Client: A phenylalanine in a loop near the N-terminus is the landmark of this site. The target is a recombinase zinc beta ribbon domain-containing protein from Lachnospiraceae, and the design is a 72-residue minibinder with two helices.

Target sequence: MTDGLMFPKTMGMKKKKRQKHPKPIVATEPGICYLCARDEGNYTYQCTECHHVVFGGGGRKRSEGAGIKVYLCRRHHKEGKDAVHNCRATRERLCAYLQEAYEQDHTREEWMNIAYKNYL

Starting binder: NPEQEEEDLRDYELYMRAFNMKAIARKIFFGAQRAPGGDPRQARRLARLYHDLTDILDDMMAEALDRYKRRQ

The predicted pose of the binder on its target:
Amino acid sequence: MTDGLMFPKTMGMKKKKRQKHPKPIVATEPGICYLCARDEGNYTYQCTECHHVVFGGGGRKRSEGAGIKVYLCRRHHKEGKDAVHNCRATRERLCAYLQEAYEQDHTREEWMNIAYKNYL
Amino acid sequence: NPEQEEEDLRDYELYMRAFNMKAIARKIFFGAQRAPGGDPRQARRLARLYHDLTDILDDMMAEALDRYKRRQ
Repeated sequence: MTDGLMFPKTMGMKKKKRQKHPKPIVATEPGICYLCARDEGNYTYQCTECHHVVFGGGGRKRSEGAGIKVYLCRRHHKEGKDAVHNCRATRERLCAYLQEAYEQDHTREEWMNIAYKNYL
Repeated sequence: NPEQEEEDLRDYELYMRAFNMKAIARKIFFGAQRAPGGDPRQARRLARLYHDLTDILDDMMAEALDRYKRRQ
């Protein structure tokens, strides 16, 4: 009777390895693309990857340490024409979103020490 | 096996309540990030609350599912 119960998938539960890293500074989670949610109001679970938002040498480490990271679907990460890997406007818009969040409790100078560029 | 079926349904219901709560929280917290003219300090606070809440709900869901799987 109960052996056929359907448990809806949640991508955020898979491979629960305790992260010892800072949490993202924006609301984002595995399985939900940040740009789909923010730009399109689309909260559908998808395959996602963690994207460290600040580019350039050392940018990944600085992004991780400050929580400047989001989960992105394939379309917004690597494979769409508006993906961060394929579209400068998308990269810069995402950086602006994270700068806006970061500067709520940090200075512009602190942001510049991380990103080396002002996107606002 | 009525005893095990009762436990399965209890864990399923717990899982589904947590799953549905995450969906509601998602709409509230992500909606706050979209809102034009929103208070940016509140958005940062909501991001922290969102992460704590979803961690708890994910743990509850994982535990309920694990109990269910072990009984099968």

Consultant: Every structure and binding effect here comes from a model, and none is an experimental result.

Client: What does Q33E/H51D do to the starting binder?

Consultant: Predicted affinity decreases. The pair puts an acid on each helix, but the model cannot place either version reliably on the target, so contacts offer no explanation. The start remains the incumbent, the best design so far.

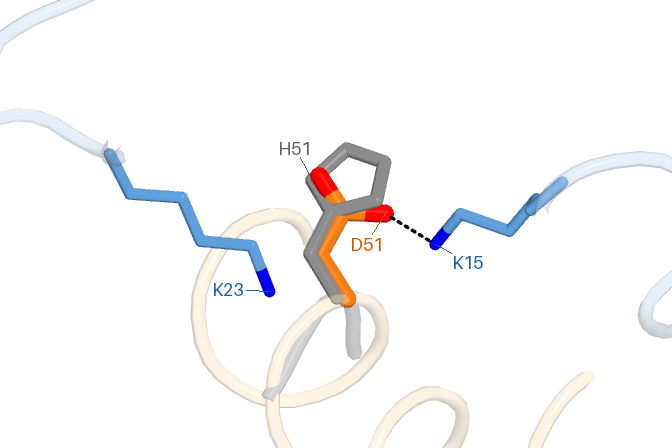
H51D near target Lys15 and Lys23, with the old binder laid onto the new pose, the old side chain gray, the new one orange and target residues blue. Each close-up shows one of several predicted models, with close polar atoms joined by dashes; the text goes by what most predictions agree on, which may be fewer bonds.

Client: And Y12W/R41A?

Consultant: This is a better predicted binder and becomes the incumbent. The complex now has a defined arrangement. On the first helix, Trp12 rests against target Leu5 and Phe7 and hydrogen-bonds to the backbone of Met6. On the second, the backbone of Ala41 hydrogen-bonds to target Gln104. A larger ring may suit that hydrophobic patch, or removing arginine may allow a closer approach; neither substitution can be credited alone.

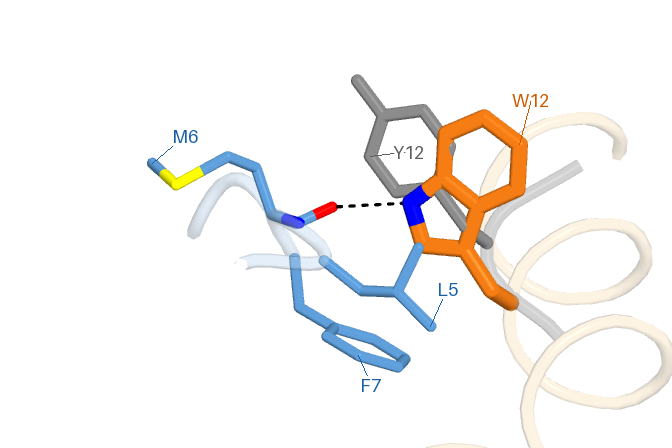
Y12W beside target Leu5, Met6 and Phe7.

Client: How does Q33F/Y50N compare with that?

Consultant: Computed binding goes down sharply. In the incumbent, Gln33 hydrogen-bonds to the backbone of target Ala27, while Tyr50 lies against the same alanine and hydrogen-bonds to target Glu29. The variant has no dependable placement. Phenylalanine cannot make glutamine's side-chain bond, and asparagine is probably too short to stand in for tyrosine.

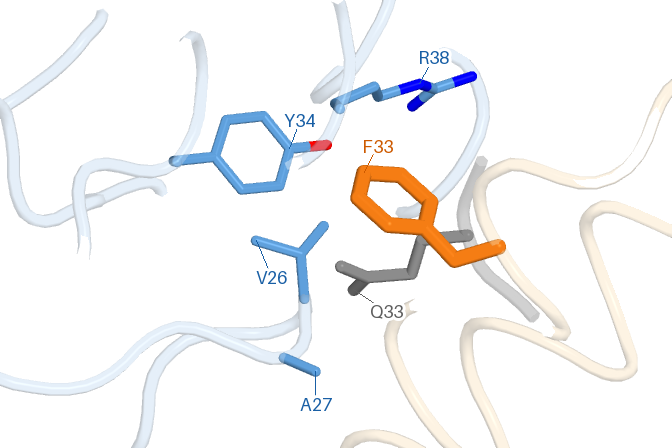
Q33F laid onto the earlier design's pose, near target Val26, Ala27, Tyr34 and Arg38.

Client: What about R48D/A62F, both on the second helix?

Consultant: The pair is predicted to be harmful. Binder Arg48 forms a salt bridge with target Asp105, and an aspartate there would face a like charge. Binder Ala62 has no consistent partner. With the variant's position uncertain, charge repulsion is a plausible cause, and the phenylalanine's share is unknown.

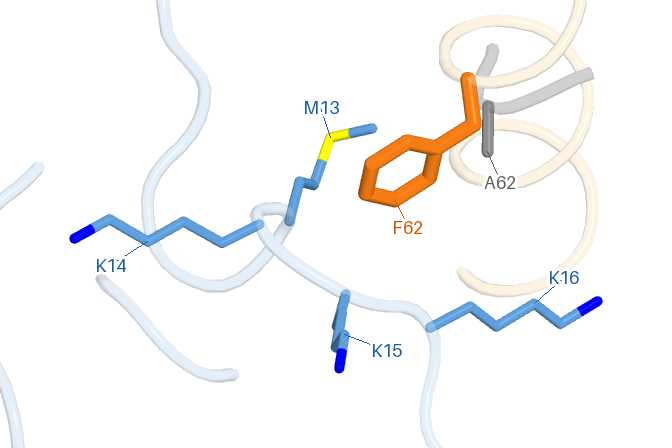
A62F near target Met13, Lys14, Lys15 and Lys16.

Client: How does H51Y/D58I fare?

Consultant: It is less likely to bind, by the model. Binder His51 nestles against target Lys23 and Pro24 and hydrogen-bonds to the backbone of Pro24 and Val26, whereas binder Asp58 only grazes target Met13. The variant's contacts are unresolved, but tyrosine is longer and lacks histidine's two ring nitrogens, so it may fit this loop poorly.

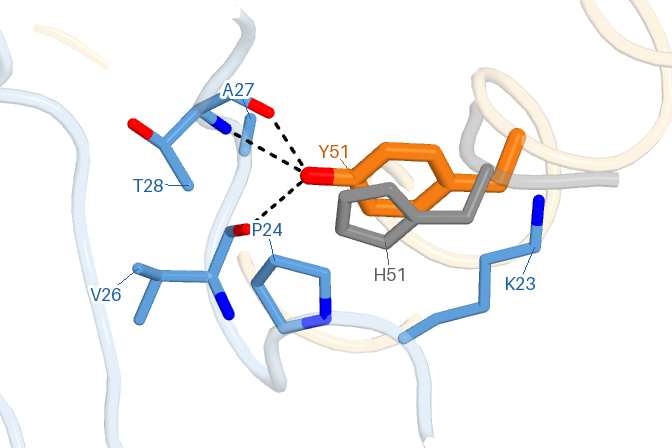
H51Y beside target Lys23, Pro24, Val26, Ala27 and Thr28.

Client: And L9M/Y50N?

Consultant: Predicted affinity decreases greatly. In the incumbent, Leu9 touches target Leu5, and Tyr50 engages target Ala27 and Glu29; the variant finds no clear position. Methionine keeps leucine's hydrophobic character, and both variants carrying Y50N fall steeply. That casts suspicion on the loss of tyrosine, although neither isolates it.

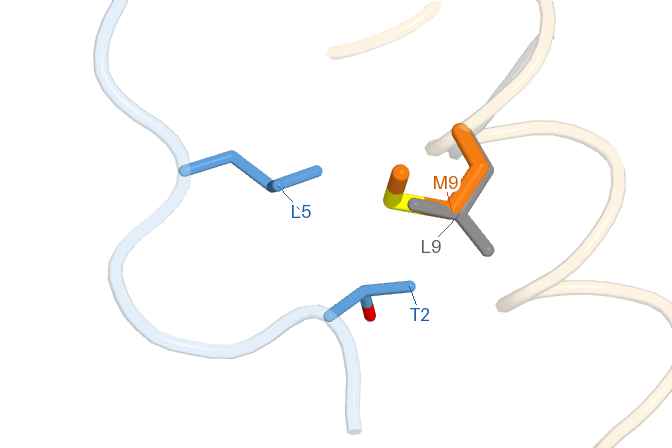
L9M laid onto the earlier design's pose, near target Thr2 and Leu5.

Client: What happens with R26K/H51Y?

Consultant: It is a poorer predicted binder. Binder Arg26 makes a salt bridge with target Glu29, lies along Ile32 and hydrogen-bonds to Tyr45. Lysine keeps the charge but lacks the broad guanidinium group that can serve several partners at once. Because His51 is also replaced and the new geometry is uncertain, the blame cannot be divided.

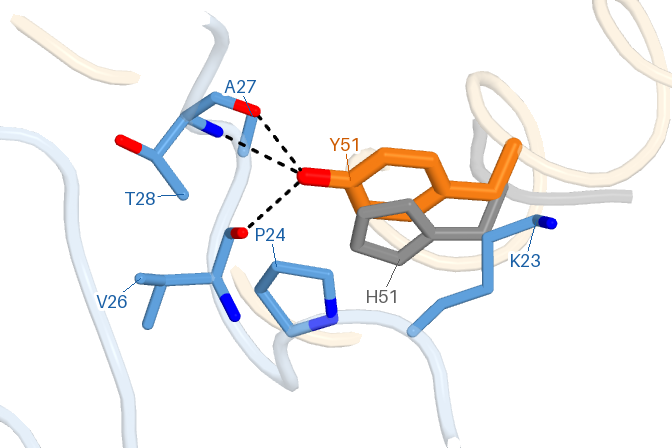
H51Y with target Lys23, Pro24, Val26, Ala27 and Thr28.

Client: What does W12I/K22R give?

Consultant: Computed binding goes up, making this the incumbent. Binder Lys22 only brushes target Thr10, but Arg22 forms a salt bridge with target Glu29. Ile12 sits against target Met6 and Phe7, giving up tryptophan's hydrogen bond and its contact with Leu5. Binder Glu5, Asp8 and Leu9 also let go of target Thr2 and Leu5. The new salt bridge may outweigh these losses, though either substitution could be responsible.

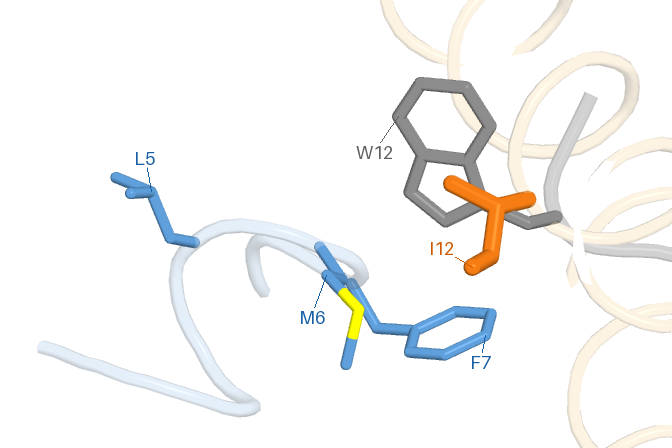
W12I beside target Leu5, Met6 and Phe7.

Client: From there, what about I12Y/L65A?

Consultant: It is predicted to be harmless, with essentially no change, so the incumbent keeps Ile12 and Leu65. Tyr12 contacts target Leu5 in place of Met6 and retains Phe7, which Ala65 still reaches as leucine does. Binder Glu5 and Asp8 regain target Thr2, while binder Arg26 loses its salt bridge to target Glu29. These changes may roughly cancel.

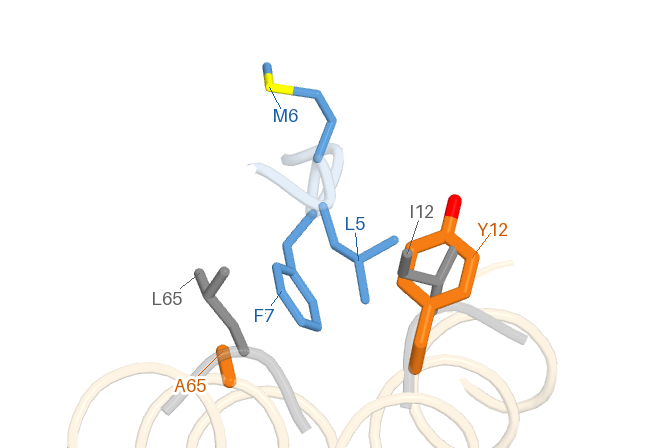
I12Y/L65A around target Leu5, Met6 and Phe7.

Client: What does H51D do alone?

Consultant: The variant is far less likely to bind, by the model. It no longer settles reliably on the target, and this time a single substitution is responsible. Histidine's bonds to the backbone of target Pro24 and Val26 probably anchor the second helix. A charged aspartate cannot donate hydrogen bonds and has no ring to lay against the loop, and nearby target Lys23 apparently does not compensate.

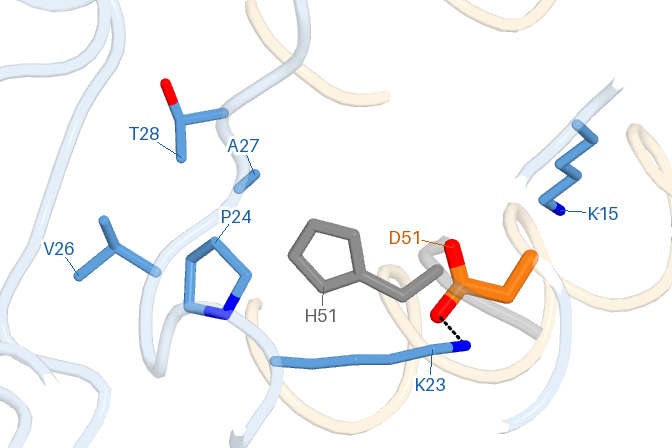
H51D among target Lys15, Lys23, Pro24, Val26, Ala27 and Thr28.

Client: And F29D/G31S, on the first helix?

Consultant: That is predicted to be very harmful. Binder Phe29 and Gly31 make only glancing contact with target Ala27 and Tyr43, respectively, and the variant has no trustworthy placement, so contacts do not explain the drop. A charge near the interface might be costly, or serine might crowd a space that glycine fits.

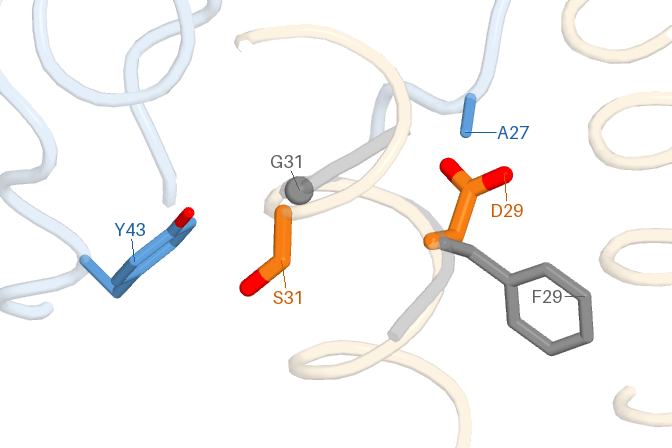
F29D/G31S near target Ala27 and Tyr43.

Client: How about F30L/R48D?

Consultant: Predicted affinity decreases. Binder Phe30 spreads across target Ala27, Thr28, Ile32, Ala37 and Tyr43, and the smaller leucine loses Thr28 and Ala37. Asp48 gives up the salt bridge to target Asp105 and finds no lasting partner, while binder Arg44 loses its hydrogen bond to the backbone of target Ile25. Thinner packing and the lost charge pair could both contribute.

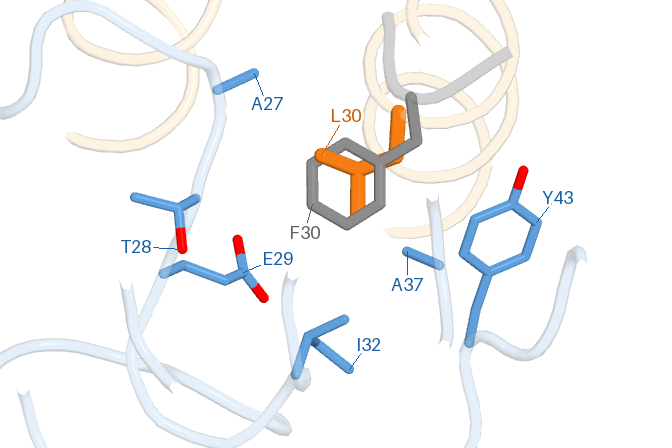
F30L among target Ala27, Thr28, Glu29, Ile32, Ala37 and Tyr43.

Client: And F30W/H51D?

Consultant: Computed binding goes down steeply. The incumbent's Phe30 and His51 both hold the target loop running from Lys23 to Thr28, and with both replaced no reliable arrangement emerges. H51D already causes a large drop alone, so this says little about tryptophan at position 30.

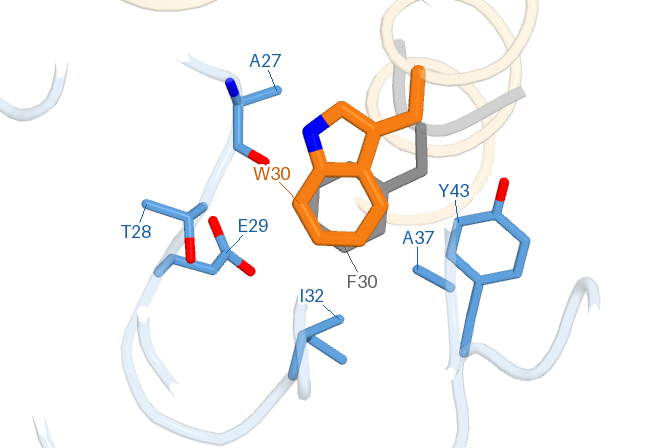
F30W among target Ala27, Thr28, Glu29, Ile32, Ala37 and Tyr43.

Client: What does F29A do?

Consultant: Predicted affinity increases greatly, and the variant becomes the incumbent. Like the phenylalanine, Ala29 only skims target Ala27. The gains appear elsewhere: binder Arg22 now rests against target Thr10, and binder Arg34 hydrogen-bonds to the backbone of target Arg38 and Asp39. Removing a bulky ring may let the first helix seat better. Aspartate is also smaller but fares badly alongside G31S, so being uncharged and helix-friendly may matter too.

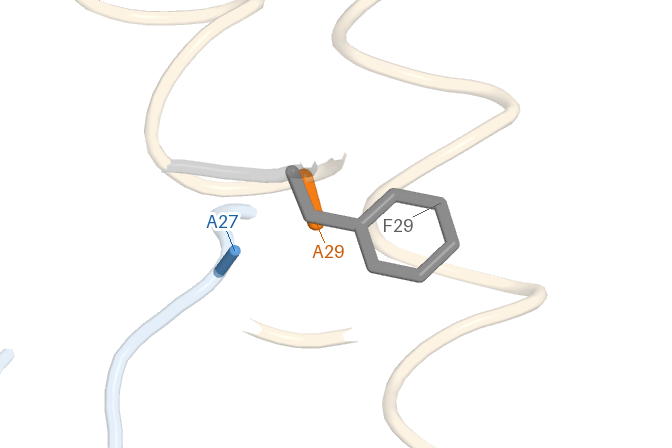
F29A beside target Ala27.

Client: How does R26K/A47Y compare?

Consultant: It is a much poorer predicted binder. Binder Ala47 sits against target Val26 and Ala27, where a tyrosine probably lacks room. Lysine may also weaken the links that binder Arg26 makes to target Glu29, Ile32 and Tyr45. The model cannot position this variant with confidence, so both ideas remain inferences.

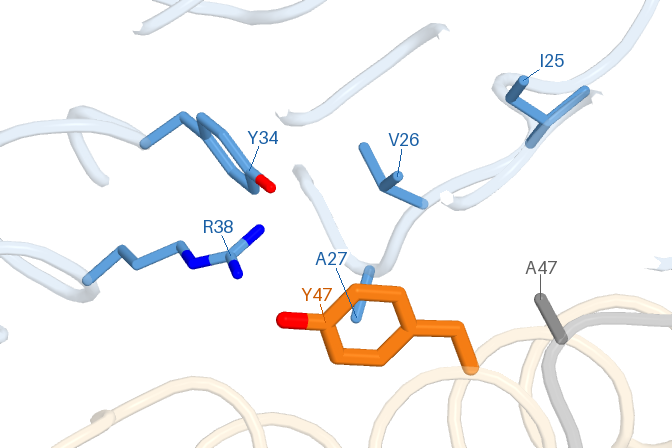
A47Y near target Ile25, Val26, Ala27, Tyr34 and Arg38.

Client: And Q33E by itself?

Consultant: The substitution is predicted to be harmful. Glu33 keeps glutamine's contacts, touching target Val26 and Ala27, hydrogen-bonding to the backbone of Ala27 and using its own backbone to bond with Arg38. The visible loss is binder Tyr50's contact with target Ala27. A charged group may be less comfortable against this loop than a neutral amide.

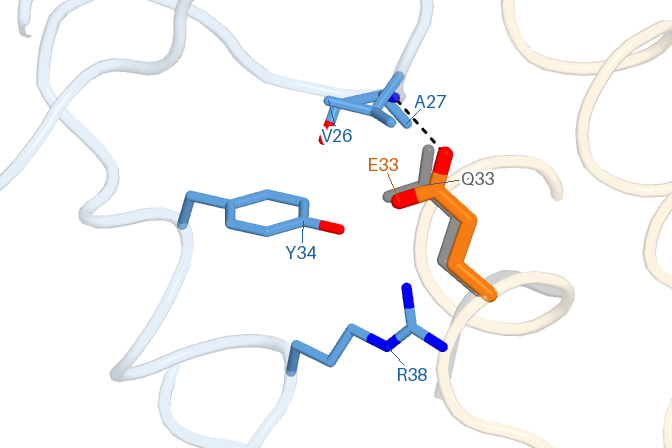
Q33E near target Val26, Ala27, Tyr34 and Arg38.

Client: Which design ranks highest overall?

Consultant: The one carrying Y12I/K22R/F29A/R41A relative to the start. It is a far better predicted binder, with a confidently modelled interface.

Final binder: NPEQEEEDLRDIELYMRAFNMRAIARKIAFGAQRAPGGDPAQARRLARLYHDLTDILDDMMAEALDRYKRRQ

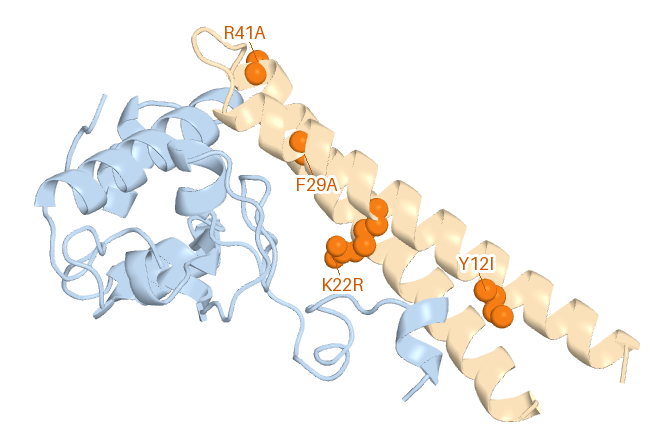
The whole final complex, with the target pale blue, the binder pale orange and side chains that differ from the start as orange spheres.

Client: What does this target want from a binder?

Consultant: The predictions favor a close fit around the target loop from Lys23 to Glu29. The clearest case is binder His51, whose ring bonds to that loop's backbone, followed by neutral Gln33. Paired substitutions also suggest keeping aromatic Phe30 and Tyr50 and a small Ala47. At binder position 29, alanine is strongly preferred to phenylalanine.

Around that center, the modelled charges are complementary. Binder Arg22 and Arg26 meet target Glu29, binder Arg44 and Arg48 meet target Asp105, and binder Asp55 and Asp59 meet target Lys23 and Lys16. Target Phe7 takes hydrophobic cover from binder Ile12, Tyr15, Leu65 and Tyr68, with some apparent latitude at 12 and 65.

The predictions argue against aspartate at binder position 51 and glutamate at 33. Less certainly, since these appear only in pairs, they also disfavor aspartate at 29 or 48, tyrosine at 47 or 51, asparagine at 50 and lysine at 26.